# Antibody replacements against a staphylococcal nuclease homologue

The target is a staphylococcal nuclease homologue from Burkholderiales, possibly one domain of a larger protein.

Target sequence: MLSATLLCLVVGISDGDTLTARCGQPGAYEQVKVRIHTIDAPERKQPFGNRSRESLSELCFQQQARIQHLDTDRYGRTVASVECRGKDVAQHQVSTGMAWENMRRDAVTP

Starting antibody Fv, numbered sequentially along each chain: VH: EVKLEESGGGLVQPGGSMKLSCVASGFSFDNYQMNWVRQSPEKGLEWVAEIINLTGIIVTYYAESVKGRFTISSDKSKRSVYLQMNNLRAEDTGIYFCSLIGKGGDYWGQGTLVTVSS VL: QAVVTQESALTTSPGETVTLTCRSSTGAITDDDVVNWVQEKPDHLFTGLIGGTYYRFPGVPARFSGSLIGDKAALTITGAQTDDEAIYFCALLYGTHWVFGGGTKLTVL

Structure prediction before any mutation:
Amino acid sequence: MLSATLLCLVVGISDGDTLTARCGQPGAYEQVKVRIHTIDAPERKQPFGNRSRESLSELCFQQQARIQHLDTDRYGRTVASVECRGKDVAQHQVSTGMAWENMRRDAVTP
Amino acid sequence: EVKLEESGGGLVQPGGSMKLSCVASGFSFDNYQMNWVRQSPEKGLEWVAEIINLTGIIVTYYAESVKGRFTISSDKSKRSVYLQMNNLRAEDTGIYFCSLIGKGGDYWGQGTLVTVSS
Amino acid sequence: QAVVTQESALTTSPGETVTLTCRSSTGAITDDDVVNWVQEKPDHLFTGLIGGTYYRFPGVPARFSGSLIGDKAALTITGAQTDDEAIYFCALLYGTHWVFGGGTKLTVL
């Protein structure tokens, strides 16, 4: 189901679950807006929104990222898993309290 | 400590060619985002070209005004980034800076003057 | 052809808060955009201040901050100092191309 893993440079951070990257795949995706799979982060105006963005920025800004495309959402964003500096970004943001899991099927899955 | 040193500028006639060099130290030359930016009284700061190295994958970008005439390149063994400028025009006159942007900073060299004049 | 517009000049006094703005001809600047701020001091001494709209580079004084205000990007100097007198440029990323503003000359009197 996965189409490609891209090697990219993170050039912008929108909030704690969304970034902008320039990728080494000329033609179709020279610059992509990426929504990080499985998490929600506070928006900029919400409580802790700036701290959540700063956390993503410390991990990823101006870093090489591995971006595995999973889907395109209804807004045209690439929904992807992202690894910066050897760390899974979704896991980092959740474990540091900067984002919530939004793909959680309920922790009580039998 | 990141240091950038430009060289290769000078006087050249229209239609001529010139190659600029930027020697970089104080960071890993395996992964980088580097730019050439020029400054003139008429246009202020103008981005010229960018080279990005992503673990051996080289990506280059050019301003429309220089595309087809200028080529940005790098040589890892010399820790250098170059700007080959062909078919130069009077409007290419300016001070050319190399810059490196990364997590640790946005560093600029001191510039090298290029004058394109008859 | 995208144009990035800045105030041509601003004057402030030591200790005052001053805000420089950066406007895109293509529409509002949002969190989806990438904005860099660079300071030029005499004899072409350039120093990057802010990357990615908000990120203050290490070594840049804490009085500098990046933000969005309305439809524009902003650089705010909280408690301006006399050695902040300089020309300040913003740059916006449009797809694969960077575009610089015309620069704001800040005078501190």

All structures here are computed, and every statement about binding is a prediction drawn from them, not a measurement.

## Step 1: VH leucine 54 to tyrosine, VH glycine 102 to serine

The sequence containing these replacements is predicted to bind far more loosely. In CDR-H2, VH Leu54 rests against the target's Leu7, Cys8 and Leu9, a hydrophobic stretch of strand, while VH Gly102 in CDR-H3 only grazes target Gln62. The variant cannot be placed reliably, and either larger side chain could be responsible. The starting sequence remains the working design.

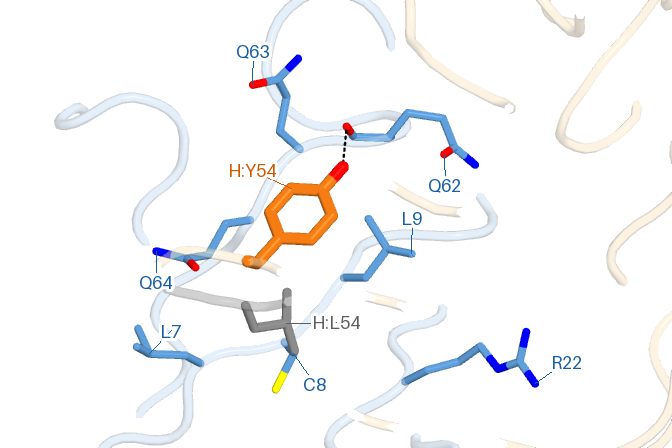
VH leucine 54 to tyrosine near target Leu7, Cys8 and Leu9, with the old side chain gray, the new one orange and target residues blue. Dashes in these pictures mark polar contacts in a single prediction; some don't hold up in repeat predictions, and the text doesn't count them.

## Step 2: VH glycine 102 to leucine, VH lysine 103 to tyrosine

Predicted affinity following this pair turns out much lower. VH Lys103 lies against Glu58 on a target helix, forming a salt bridge and a hydrogen bond to its backbone, although the like-charged target Arg85 is close. Tyrosine cannot supply that charge, and leucine adds bulk next door. No convincing complex emerges, and neither is kept.

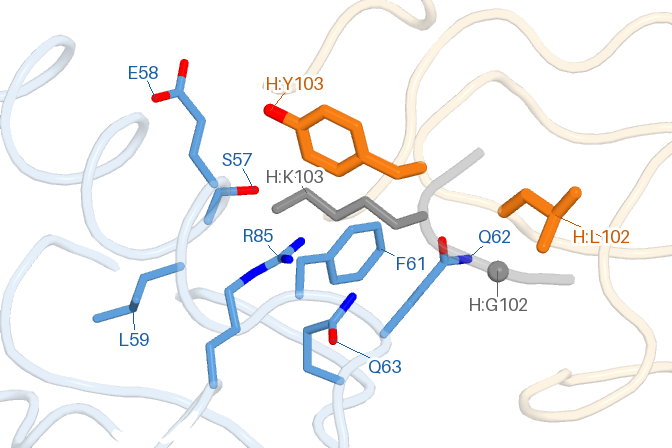
VH glycine 102 to leucine and lysine 103 to tyrosine, near target Glu58, Gln62 and Arg85.

## Step 3: VH glycine 102 to alanine, VL glycine 52 to arginine

This variant probably binds far worse, according to the prediction. VL Gly52 in CDR-L2 just brushes target Val11 and Phe61. A long, charged arginine may fit poorly beside these hydrophobic residues, but the binding geometry is too uncertain to tell, and the alanine may contribute. Both glycines stay.

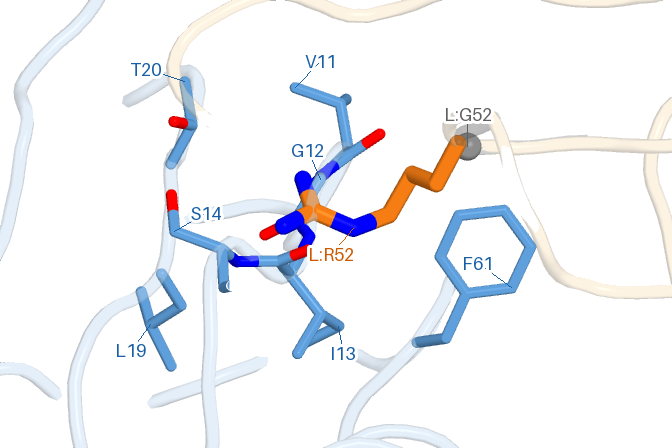
VL glycine 52 to arginine, laid onto the earlier design's pose near target Val11, Gly12 and Phe61.

## Step 4: VL valine 34 to proline, VL glycine 52 to tyrosine

With these replacements, the antibody is expected to bind much more loosely. VL Val34 in CDR-L1 makes a hydrophobic contact with target Val11. Proline could distort that loop, and tyrosine could crowd the same patch. Without a dependable model these remain guesses, and the pair is dropped.

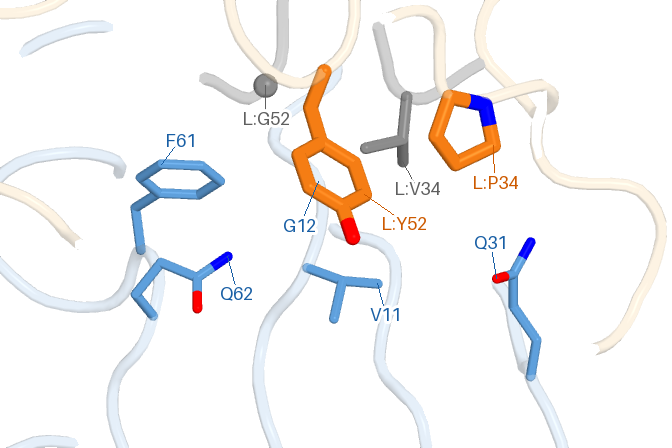
VL valine 34 to proline and glycine 52 to tyrosine, near target Val11 and Phe61.

## Step 5: VH isoleucine 57 to glutamine, VH isoleucine 101 to asparagine

Computed affinity following these replacements turns out higher. Position 57 in CDR-H2 stays peripheral, its faint contact shifting from target Leu7 and Gly24 to Gly24 and Gln25. In CDR-H3, Ile101 merely leans on target Gln62, whereas Asn101 hydrogen-bonds to it, as the backbones of VH Gly104 and Gly105 now do.

In exchange, VH Gln33 loses its bond to Gln62, and VH Ile52 and Tyr61 lose packing on target Leu9 and Arg22, respectively. Polar partners plausibly suit the Gln62 amide better, though neither replacement is tested alone. Both enter the working design.

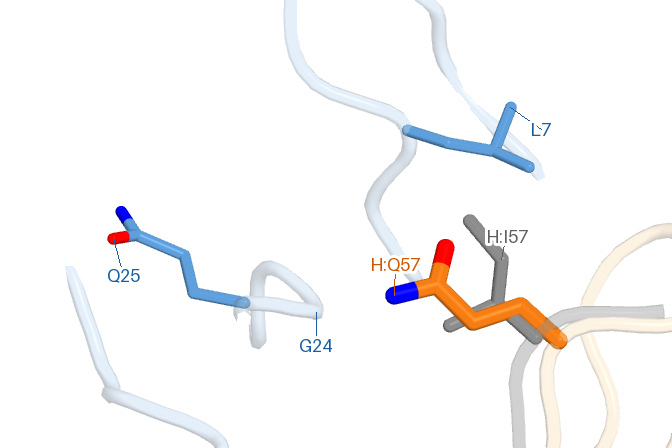
VH isoleucine 57 to glutamine, beside target Leu7, Gly24 and Gln25.

## Step 6: VH leucine 54 to valine, VL phenylalanine 57 to asparagine

The variant is predicted to bind far worse. Valine is hydrophobic but shorter than leucine, and may not span target Leu7 to Leu9. Asparagine removes a CDR-L2 ring that lightly touches target Phe61 and Gln62. No trustworthy pose shows which matters, and both are discarded.

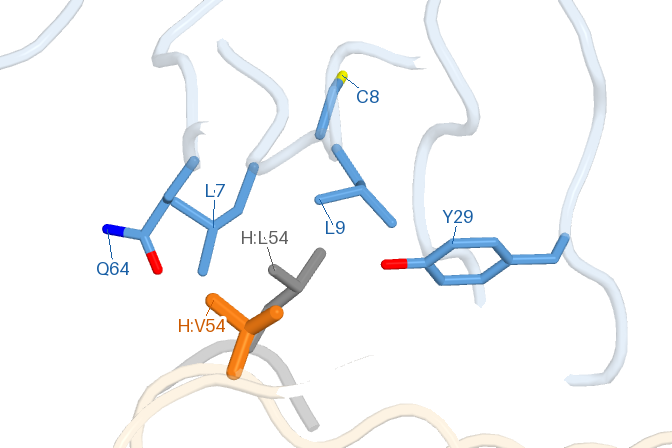
VH leucine 54 to valine, laid onto the earlier design's pose beside target Leu7, Cys8 and Leu9.

## Step 7: VH glutamine 33 to tyrosine, VH isoleucine 52 to tryptophan

The sequence carrying this pair is modelled as binding more loosely. Tyr33 in CDR-H1 retains glutamine's contact with target Leu9 and adds a hydrogen bond to Arg22. Trp52 presses against target Arg22 and Cys23, where isoleucine only skimmed Leu9 and Arg22. However, VH Leu54 loses Leu9, suggesting that the large rings disturb an existing fit. The working design is unchanged.

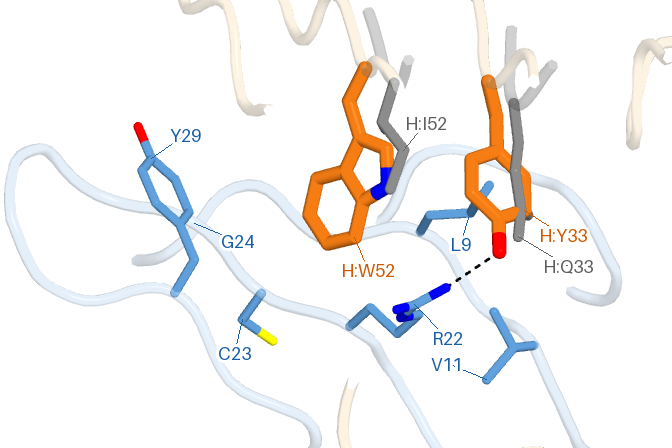
VH glutamine 33 to tyrosine and isoleucine 52 to tryptophan, near target Leu9, Arg22 and Cys23.

## Step 8: VL aspartate 32 to serine, VL valine 34 to threonine

Predicted affinity turns out essentially unchanged. In CDR-L1, Asp32 packs and forms a salt bridge with target Lys33, while Ser32 instead bonds through its backbone to target Gln31. Threonine, shaped like valine, preserves the contact with target Val11. The salt bridge seems replaceable here, but the pair is not adopted.

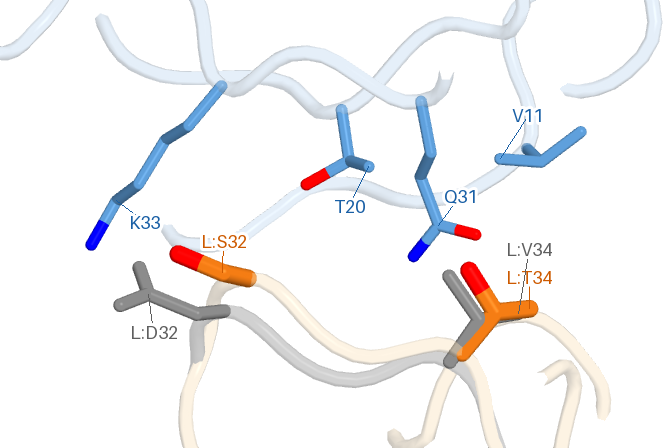
VL aspartate 32 to serine and valine 34 to threonine, near target Val11, Gln31 and Lys33.

## Step 9: VH glycine 104 to glutamine, VL tyrosine 55 to histidine

This variant probably binds better, the prediction indicates. In CDR-L2, His55 keeps tyrosine's packing against target Phe61 and adds a hydrogen bond to Ser57 on the helix. A small polar ring can serve both neighbors.

Gln104 makes no lasting contact, and the backbone bonds from VH 104 and 105 to target Gln62 disappear. VH Gln33 and the Asn101 backbone bond to Gln62 instead, and VH Ile52 regains Leu9. Either replacement may drive the gain, and both join the working design.

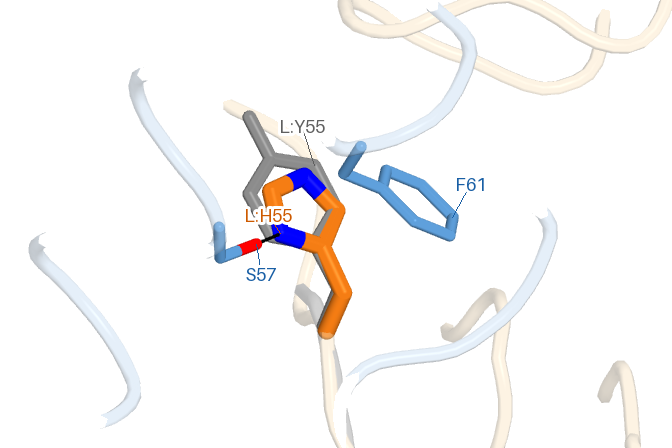
VL tyrosine 55 to histidine, beside target Ser57 and Phe61.

## Step 10: VH lysine 103 to isoleucine, VL glycine 52 to valine

These replacements are predicted to loosen binding greatly. Isoleucine cannot reproduce lysine's salt bridge to target Glu58, and valine adds branching where glycine skirts target Val11, Gly12 and Phe61. The complex has no well-defined arrangement, so the two effects cannot be separated. Neither is carried forward.

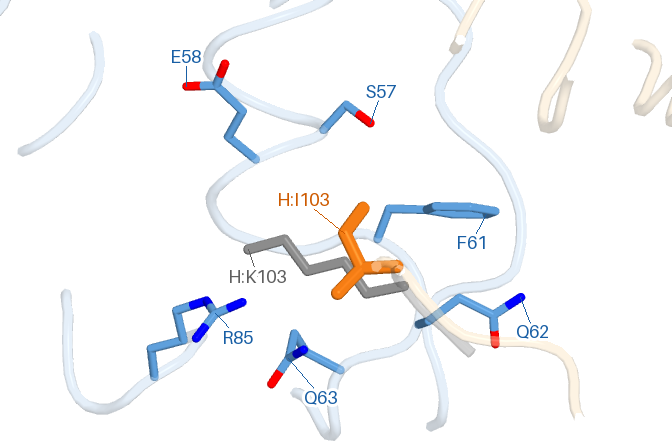
VH lysine 103 to isoleucine, near target Glu58 and Arg85.

## Step 11: VH glycine 102 to aspartate, VL valine 34 to threonine

Modelled affinity following this pair turns out lower. Asp102 makes a backbone hydrogen bond to target Gln62, which glycine only approached, and VL Phe57 gains packing on target Phe61. Yet VH Gln33 and the Asn101 backbone lose Gln62, and VH Lys103 loses packing on Glu58. Thr34 keeps target Val11 but lacks valine's contact with Thr20.

Because threonine was tolerated in step 8, a disturbed CDR-H3 is the likelier cause. The pair is rejected.

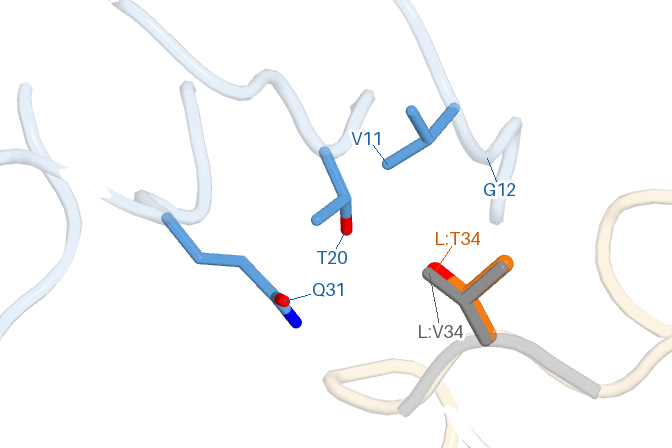
VL valine 34 to threonine, near target Val11 and Thr20.

## Step 12: VH leucine 54 to phenylalanine, VL tyrosine 54 to phenylalanine

The double phenylalanine variant is expected to bind worse. VH Phe54 retains target Cys8 and Leu9 but trades leucine's contact with Gln64 for Gly24. In CDR-L2, VL Phe54 still lies against target Arg44 and Arg53, but lacks the hydroxyl for tyrosine's hydrogen bond to Arg44. Either loss may outweigh a new salt bridge between VL Asp31 and target Lys33. The working design stands.

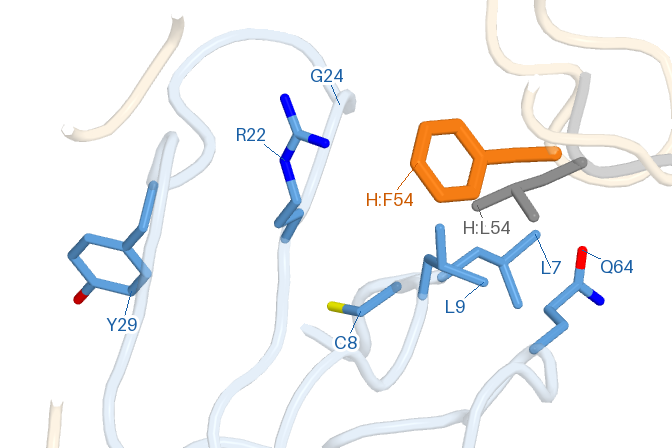
VH leucine 54 to phenylalanine, near target Cys8, Leu9, Gly24 and Gln64.

## Step 13: VH asparagine 53 to serine

The sequence containing this replacement is predicted to bind more tightly. Neither asparagine nor serine holds a steady contact with the target, but nearby VH Thr55 gains a backbone hydrogen bond to target Gln64. The effect therefore seems indirect, perhaps because the smaller side chain lets CDR-H2 settle against the strand. Ser53 joins the working design.

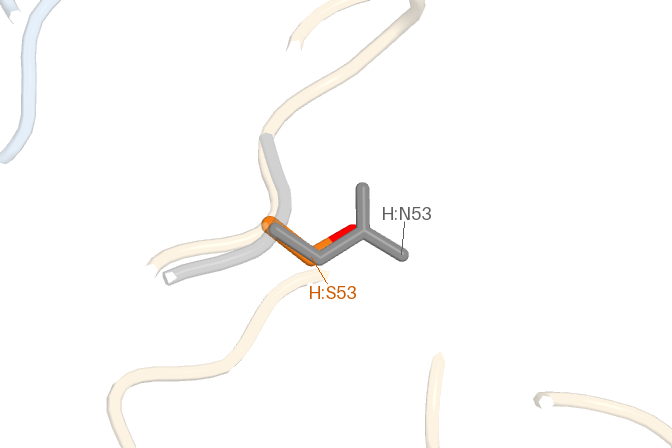
VH asparagine 53 to serine, with no target residue close enough to be drawn.

## Step 14: VH leucine 54 to glutamate

Computed affinity following this replacement turns out far lower. Leucine covers target Leu7, Cys8, Leu9 and Gln64, whereas the glutamate variant finds no reliable position on the target. This lone change shows that position 54 matters in itself, presumably because a carboxylate is costly to bury against a hydrophobic strand. Leucine stays.

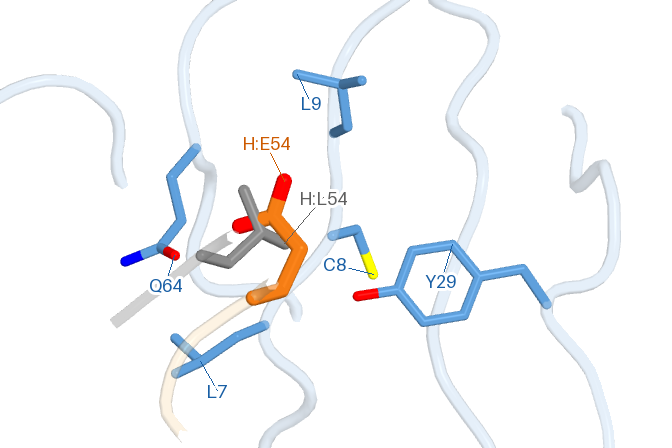
VH leucine 54 to glutamate, near target Leu7, Cys8, Leu9 and Gln64.

## Step 15: VH aspartate 106 to glutamate, VL phenylalanine 57 to tyrosine

This variant is predicted to bind about equally well. Neither acid at CDR-H3 position 106 engages the target steadily. Tyr57 packs more fully on target Phe61 than phenylalanine does, while VH Asn101 loses its backbone bond to Gln62. These effects may cancel, and the pair is not kept.

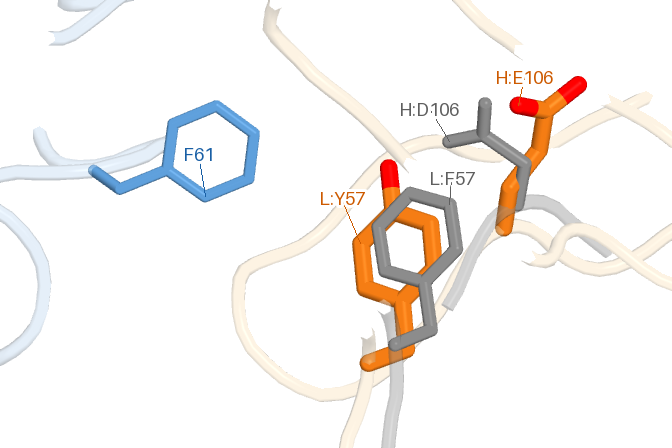
VH aspartate 106 to glutamate and VL phenylalanine 57 to tyrosine, with target Phe61.

## Step 16: VL aspartate 31 to serine, VL tyrosine 54 to glutamine

With this pair, the antibody is expected to bind more loosely. Ser31 in CDR-L1 preserves aspartate's packing and backbone bond with target Ser14, and VL Asp32 gains packing on Lys33. Gln54, however, hardly reaches target Arg44 and Arg53. Aromatic rings pair well with arginine, so losing the tyrosine is the more plausible cause. Both are left out.

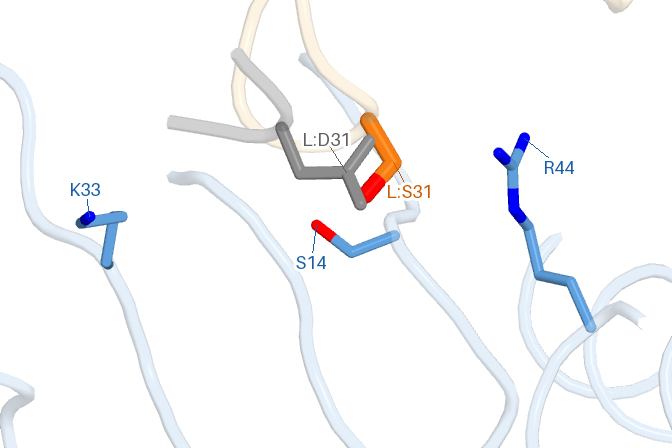
VL aspartate 31 to serine, near target Ser14, Lys33 and Arg44.

## The resulting design

The best design is the one from step 13, predicted to bind far better than the start, with a confidently modelled interface. It carries VH Ser53, Gln57, Asn101 and Gln104, and VL His55. In this model, VH Gln57 also hydrogen-bonds to the backbone of target Leu7 and Cys23.

Final sequence: VH: EVKLEESGGGLVQPGGSMKLSCVASGFSFDNYQMNWVRQSPEKGLEWVAEIISLTGQIVTYYAESVKGRFTISSDKSKRSVYLQMNNLRAEDTGIYFCSLNGKQGDYWGQGTLVTVSS VL: QAVVTQESALTTSPGETVTLTCRSSTGAITDDDVVNWVQEKPDHLFTGLIGGTYHRFPGVPARFSGSLIGDKAALTITGAQTDDEAIYFCALLYGTHWVFGGGTKLTVL

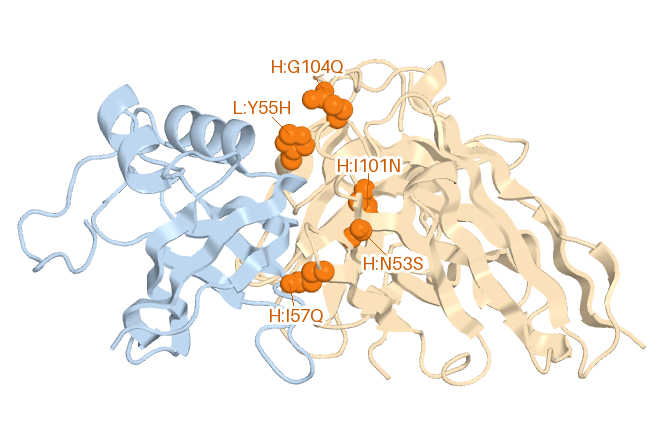
The whole final complex, with the target pale blue, the antibody pale orange and side chains that differ from the start as orange spheres.

## What this target wants from a binder

The predictions favor a medium-sized hydrophobic side chain, leucine, at VH 54 against the target's Leu7 to Leu9, with serine at VH 53 and Thr55 bonding to target Gln64. They favor amides at VH 33 and 101 for target Gln62, and lysine at VH 103 for Glu58. On VL, they favor histidine at 55 for target Ser57 and Phe61, tyrosine at 54 for Arg44 and Arg53, and a valine-sized residue at 34 for Val11. The salt bridge from VH Glu50 to target Arg22 is present in both the starting and final models, but is untested.

The clearest thing to avoid is a negative charge at VH 54. The predictions also argue against large rings at VH 33 and 52 together, and against replacing VH Gly102, VH Lys103 or VL Gly52, though that evidence comes entirely from paired replacements.